A binder for this site has to cover a mostly helical surface where greasy side chains lie among acidic, basic and hydroxyl groups, and any polar group it strips of water needs a new partner. The target is Armadillo repeat-containing protein 6-like from Amniota, possibly a single domain of it, and the binder is a 120-residue nanobody, numbered sequentially along its chain. All structures and binding effects here are computed rather than measured, and may be mistaken.

Target: FTDDCSVLSEICATLARLSVRNEFCQEIMDLGGLNFIVALLADCIDHQELVKHVLSAIRAIAGNDDVKDAIVNAGGTDLIILAMSRHLGNPQVCEQSCAALCMLALRKPENCRVIMEGGGALAALQAMKTHPKEVAVQVMSLFPYWDHSSFHAF

Starting binder: QVQLQESGGGLVQAGGSLRLSCAASGSTSGIILMGWYRQAPGKEREQVAGITRHGVTIYADSVKGRFTISRDNDTVYLQMNSLKPEDTAVYYCAALAYGWDGGGGRRDYWGQGTQVTVSS

In silico complex, binder last:
Amino acid sequence: FTDDCSVLSEICATLARLSVRNEFCQEIMDLGGLNFIVALLADCIDHQELVKHVLSAIRAIAGNDDVKDAIVNAGGTDLIILAMSRHLGNPQVCEQSCAALCMLALRKPENCRVIMEGGGALAALQAMKTHPKEVAVQVMSLFPYWDHSSFHAF
Amino acid sequence: QVQLQESGGGLVQAGGSLRLSCAASGSTSGIILMGWYRQAPGKEREQVAGITRHGVTIYADSVKGRFTISRDNDTVYLQMNSLKPEDTAVYYCAALAYGWDGGGGRRDYWGQGTQVTVSS
Repeated sequence: FTDDCSVLSEICATLARLSVRNEFCQEIMDLGGLNFIVALLADCIDHQELVKHVLSAIRAIAGNDDVKDAIVNAGGTDLIILAMSRHLGNPQVCEQSCAALCMLALRKPENCRVIMEGGGALAALQAMKTHPKEVAVQVMSLFPYWDHSSFHAF
Repeated sequence: QVQLQESGGGLVQAGGSLRLSCAASGSTSGIILMGWYRQAPGKEREQVAGITRHGVTIYADSVKGRFTISRDNDTVYLQMNSLKPEDTAVYYCAALAYGWDGGGGRRDYWGQGTQVTVSS
């Protein structure tokens, strides 16, 4: 699996680098690349190392405000939350998952609502309880966008 | 609380088909994944298929191309084609949810299970 993981990781890194330029980001979207990265997350959901790379690519692509809604509409937020839940013992997966959720929510109140309704705040708080050093910055970055009542149960 | 009701199991000849259904009721808005697990005698429970609330599907390698999971609102279906004796197991509907129910956090819900038997 090492050879497959290495190739898929390089593909993810290439997509992330290309997404820095808006014109390439739109071209990736037009070619179905966002659906591909979301489908790859679903296919590799149990592979801790590959999941980290896919999450890192999603986080990078989500830096582009024009395409982040497409990631959410493809079901990406649900899969990020699932990845974090399945790999709660892995601090890097939790960190990358929270960072990806932060980028998807940033400047996008509608995406924040989808994340909250899908249990993203509760999943992030659980990850922070488990890995406070690795996750606290990302969770606190989400805090201004959360309904404050979500913290009363904590 | 979420309640899961399975139906559609039974006995079928090898090469045949069955369709399982699972209806979720109760506080279903927090469900992020519904799907099916199976447990054969003497074996560990394994995931068969799952579907997110946005329709993204997950399959075990052993059933890819033969099984199809689908969703209509809070009801999930598993179409099982080209069944093999190795598919014989108790099939459990499962749901993963996040909610504020009792203190918040992750909740796993399970159905009672339905027997699928594939004769050779």

At the start, the binder's CDR1 rests on the target's Leu82 and Gly118, CDR2 covers Gly75, Asp78 and Leu79, and CDR3 reaches Ser85 and Leu122. Swaps are always in the binder, and each round is compared with the baseline, the best design so far.

Round 1 pairs Leu33→Phe in CDR1 with Tyr98→Phe in CDR3, which seems to help predicted binding greatly. Position 33 still packs on the target's Leu82, now with a broad ring. Position 98 gives up its hydrogen bond to Ser85 and its contacts with Ile81 and Gly119, keeps Leu122 and Ala123, and adds Gln126. Elsewhere, the binder's His54 gains the target's Val114 and Glu117, and its Tyr37 bonds to Arg86. Better nonpolar fit is plausible, but neither swap can be credited alone. Both enter the baseline.

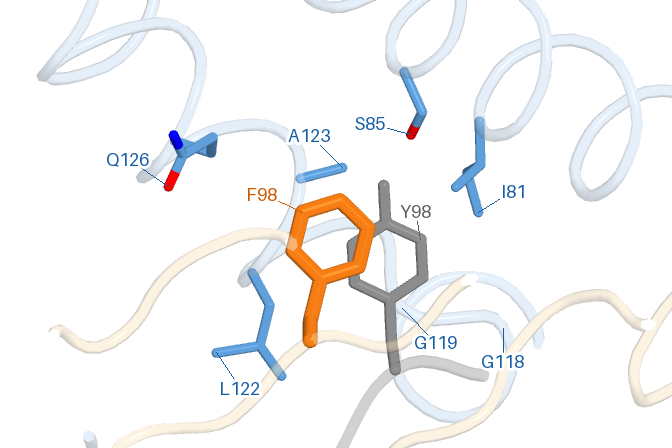
Tyr98→Phe near Ser85, Leu122, Ala123 and Gln126, with the old side chain gray, the new one orange and target residues blue. Only one of the repeated predictions is pictured each time, with dashes for its possible hydrogen bonds; a bond that most other predictions lack is treated as absent in the text.

In round 2, the binder bearing His54→Asn and Phe98→Glu is predicted to engage the target far less tightly than the baseline does. No reliable pose emerges. His54 in CDR2 had hydrogen-bonded to the target's Asp78 and Glu117. Asparagine may not span them, and glutamate brings charge to the nonpolar Leu122 and Ala123; either could be responsible.

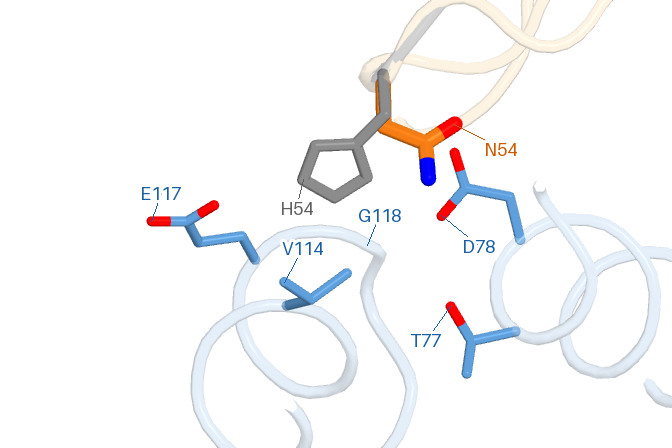
His54→Asn laid onto the baseline pose, near the target's Asp78, Val114 and Glu117.

Round 3 tries Phe33→Lys, which loses heavily to the baseline on predicted affinity. The variant cannot be placed with confidence. Lysine probably suits this spot poorly because it replaces a ring on the target's Leu82 with a positive charge close to Arg86.

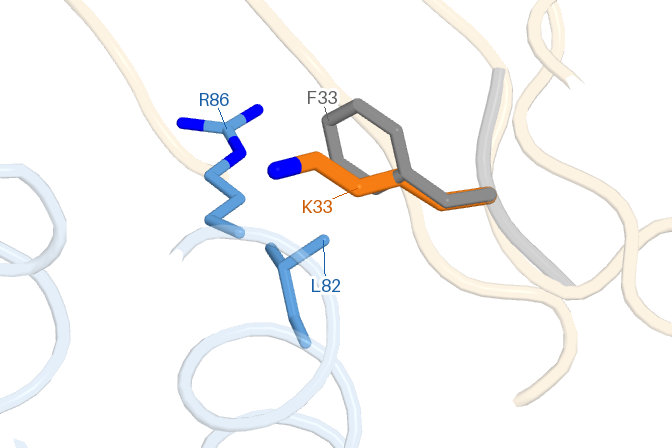
Phe33→Lys laid onto the baseline pose, beside the target's Leu82 and Arg86.

Round 4 modifies the binder through Phe33→Tyr, and modelled affinity holds about steady. The ring stays on the target's Leu82 and adds a hydrogen bond to Arg86, which may only repay the cost of taking the hydroxyl out of water. Phe33 stays.

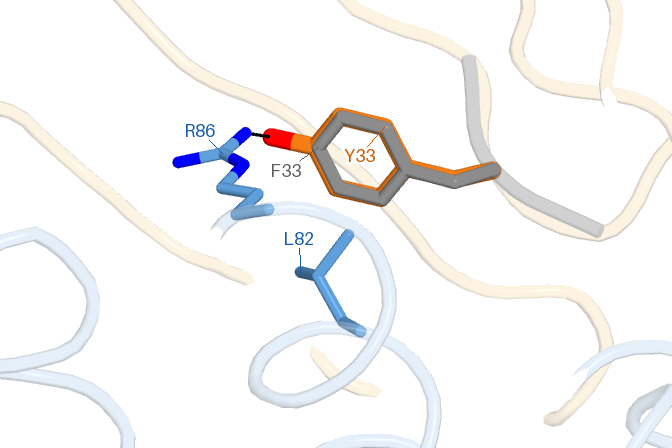
Phe33→Tyr beside the target's Leu82 and Arg86.

With Ile58→Ser and Gly103→Arg in round 5, computed affinity decreases sharply. No dependable pose is found. Ile58 in CDR2 had packed on the target's Ala42, while Gly103 in CDR3 had no lasting contact. Lost nonpolar cover or a less flexible loop might be the cause.

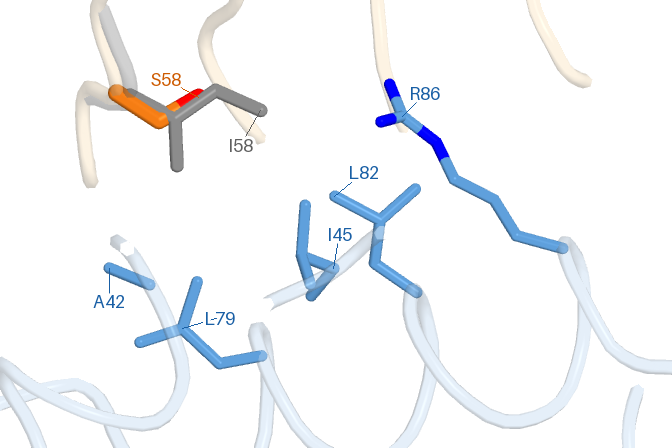
Ile58→Ser laid onto the baseline pose, near the target's Ala42, Ile45 and Leu79.

Round 6 combines Phe33→Leu and His54→Arg, which seem to hurt predicted binding badly. Leu33 still meets the target's Leu82. Arg54 forms a salt bridge with Asp78 and keeps Val114, but the histidine's hydrogen bonds, including the one to Glu117, are gone, as is the bond from the binder's Tyr37 to Arg86. The salt bridge apparently cannot offset the combined losses.

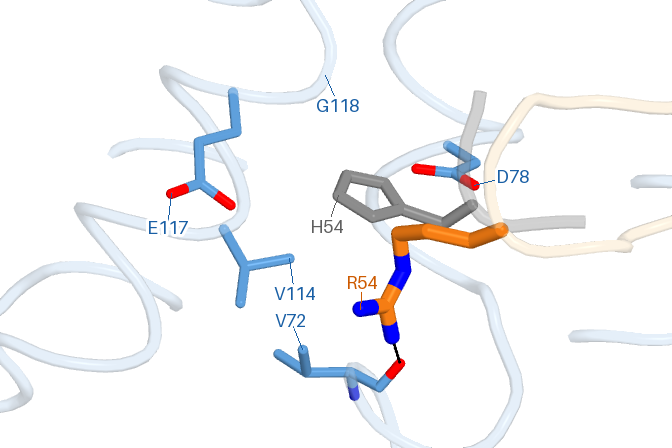
His54→Arg among the target's Asp78, Val114 and Glu117.

In round 7, the binder carrying Arg53→Asn and Val56→Leu, both in CDR2, is expected to hold the target much less tightly than the baseline. Arg53 had hydrogen-bonded to the backbone of the target's Glu117, whereas the shorter asparagine finds no stable partner. Leu56 keeps Gly75 and Leu79 but loses Asp78. Reach and shape may both matter.

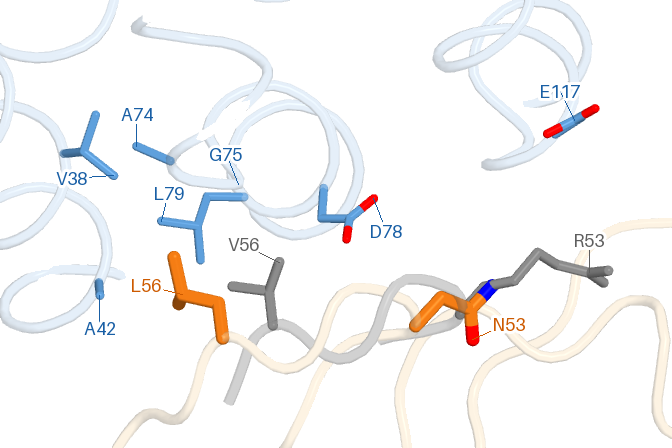
Val56→Leu and Arg53→Asn near the target's Gly75, Asp78, Leu79 and Glu117.

Against the baseline, round 8's variant with Arg53→Lys and Ile58→Tyr loses by a wide margin on predicted affinity. Lys53 lies against the target's Glu117 and Gly118 without the backbone hydrogen bond. Tyr58 trades Ala42 for Leu82 and a hydrogen bond to Arg86. These new contacts look reasonable and do not explain so large a drop.

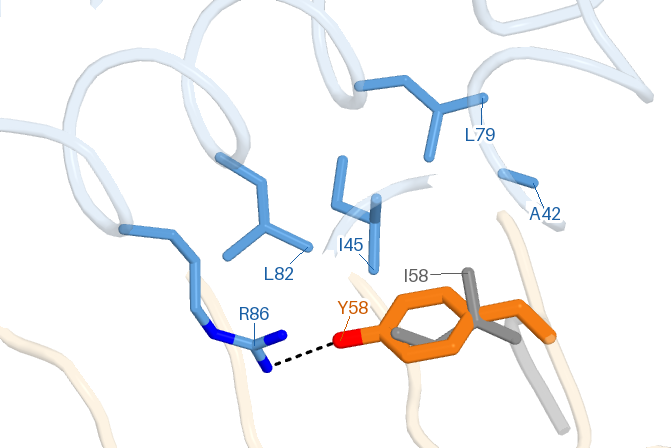
Ile58→Tyr near the target's Ala42, Leu82 and Arg86.

Round 9 introduces Leu96→Glu in CDR3, and modelled affinity rises greatly. The leucine only grazed the target's Leu82 and Ser85. Glutamate hydrogen-bonds to Ser85, packs on Arg86 and forms a salt bridge with it, displacing or at least succeeding the bond from the binder's Tyr37. The binder's Ile32 also settles onto Ile81 and Leu82. A carboxylate likely suits this spot because a hydroxyl and a positive charge both lie within reach. Glu96 joins the baseline.

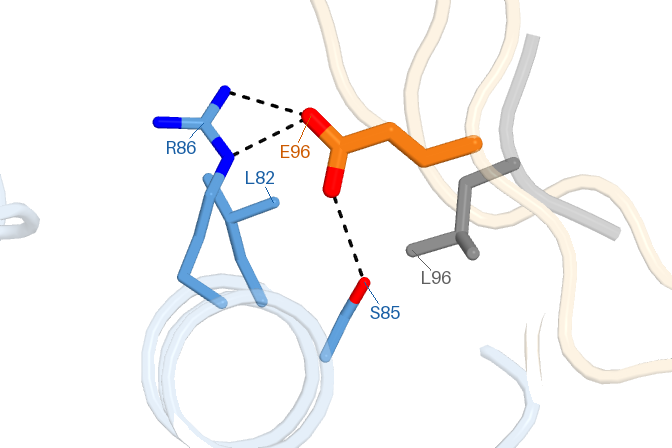
Leu96→Glu beside the target's Leu82, Ser85 and Arg86.

As a result of Thr52→Arg and Phe98→Asn in round 10, predicted affinity decreases steeply. The pose becomes uncertain. Thr52 in CDR2 had hydrogen-bonded to the target's Asp78, and Phe98 had by now spread across Met84, Ser85, Leu88, Leu122, Ala123 and Gln126. Arginine may be too bulky for its place, or asparagine too small and polar for that patch.

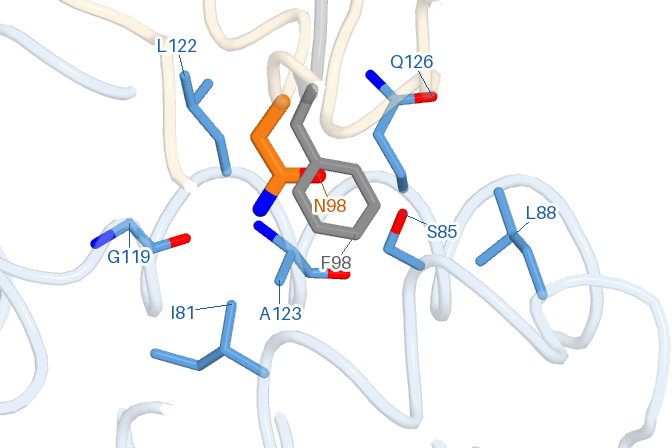
Phe98→Asn laid onto the baseline pose, near the target's Leu88, Leu122, Ala123 and Gln126.

Round 11 brings Ile32→Tyr and Ile58→Pro, which seem to hurt computed binding. Position 32 keeps the target's Leu82 but shifts from Ile81 to Ser85, while the binder's Glu96 and Phe98 both lose their hold on that serine, which suggests crowding. Position 58 makes only glancing contact before and after, though proline could strain the backbone.

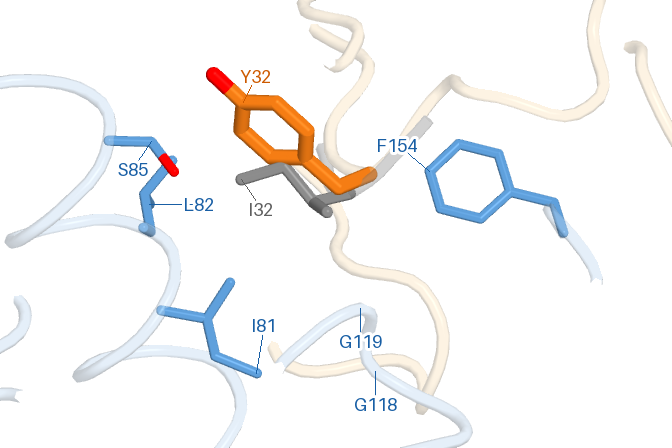
Ile32→Tyr near the target's Ile81, Leu82 and Ser85.

In round 12, the binder bearing Arg106→Lys in CDR3 is predicted to engage the target about as tightly as the baseline. Lysine still touches the target's Ser85 but loses arginine's hydrogen bonds to it and the contact with Leu88, so these seem to contribute little. Arg106 is retained.

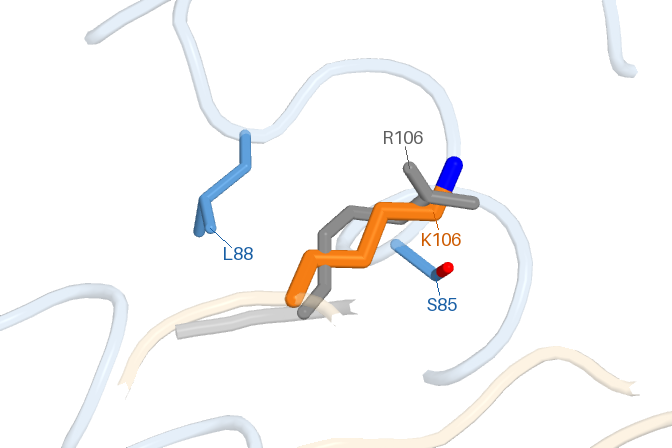
Arg106→Lys beside the target's Ser85 and Leu88.

Round 13's variant, with Gly55→Lys and Val56→Ile, roughly ties the baseline on modelled affinity. CDR2 position 55 only brushes the target's Asp78 either way, and isoleucine, branched like valine, covers the same Gly75 and Leu79. Neither swap is kept.

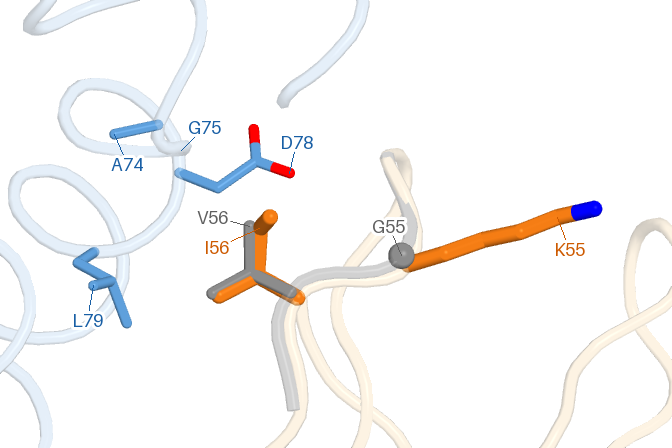
Val56→Ile and Gly55→Lys near the target's Gly75, Asp78 and Leu79.

Round 14 changes CDR3 through Gly104→Asn, and expected affinity holds roughly steady. Glycine skims the target's Gln126, and asparagine merely skims Lys129 as well, as befits a position on the rim. The baseline stands.

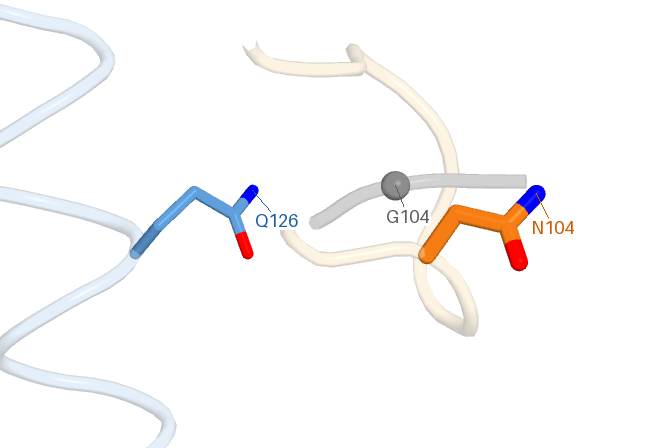
Gly104→Asn near the target's Gln126.

Following Val56→Gly and Glu96→Leu in round 15, predicted affinity drops a long way. Gly56 leaves the target's Gly75 and Leu79, and Leu96 forfeits the bonds to Ser85 and Arg86. Reversing round 9 could account for the loss, so the separate cost of glycine is unknown.

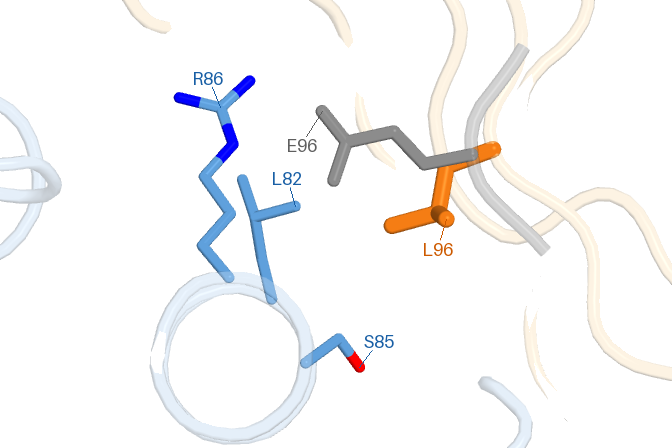
Glu96→Leu beside the target's Leu82, Ser85 and Arg86.

Round 16 tests Trp100→Tyr in CDR3, which seems not to matter for predicted binding. Tryptophan lay against the target's Phe154, while tyrosine makes no persistent contact, suggesting that this aromatic pairing is dispensable. Trp100 remains.

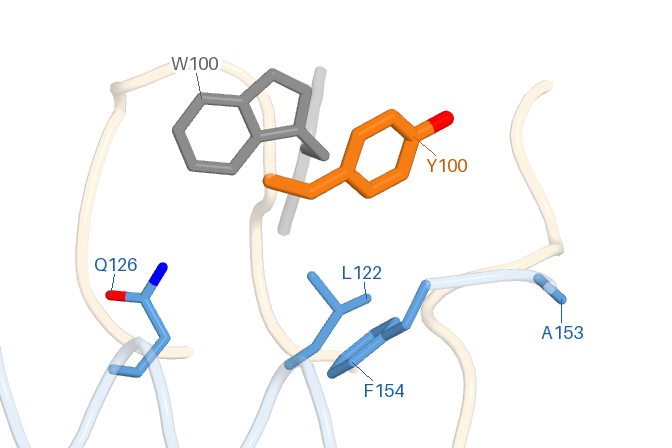
Trp100→Tyr near the target's Leu122, Ala153 and Phe154.

The best design overall is the baseline from round 9, carrying Leu33→Phe, Leu96→Glu and Tyr98→Phe. It has a confidently modelled interface and is predicted to bind far better than the start.

Final binder: QVQLQESGGGLVQAGGSLRLSCAASGSTSGIIFMGWYRQAPGKEREQVAGITRHGVTIYADSVKGRFTISRDNDTVYLQMNSLKPEDTAVYYCAAEAFGWDGGGGRRDYWGQGTQVTVSS

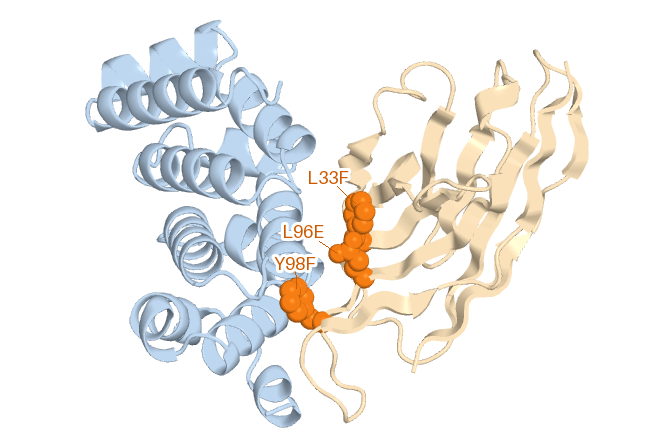
The final complex, with the target pale blue, the binder pale orange and the side chains that differ from the start as orange spheres.

The predictions favor a binder that covers this target's nonpolar patches and pairs with the polar groups beside them. The clearest preferences, each isolated by a single swap, are glutamate at binder position 96 facing the target's Ser85 and Arg86, and phenylalanine or tyrosine rather than lysine at 33 over Leu82. Paired swaps support, less firmly, Phe98 on the Leu122 patch, Ile32 on Ile81 and Leu82, and a CDR2 that keeps Thr52 and His54 at Asp78, Arg53 near Glu117 and Gly118, valine or isoleucine at 56, and Ile58. Positions 55, 100, 104 and 106 tolerate the replacements tried. The predictions weigh against charged or small polar side chains on the greasy patches, and against counting on an extra hydrogen bond or salt bridge when it comes at the expense of existing contacts.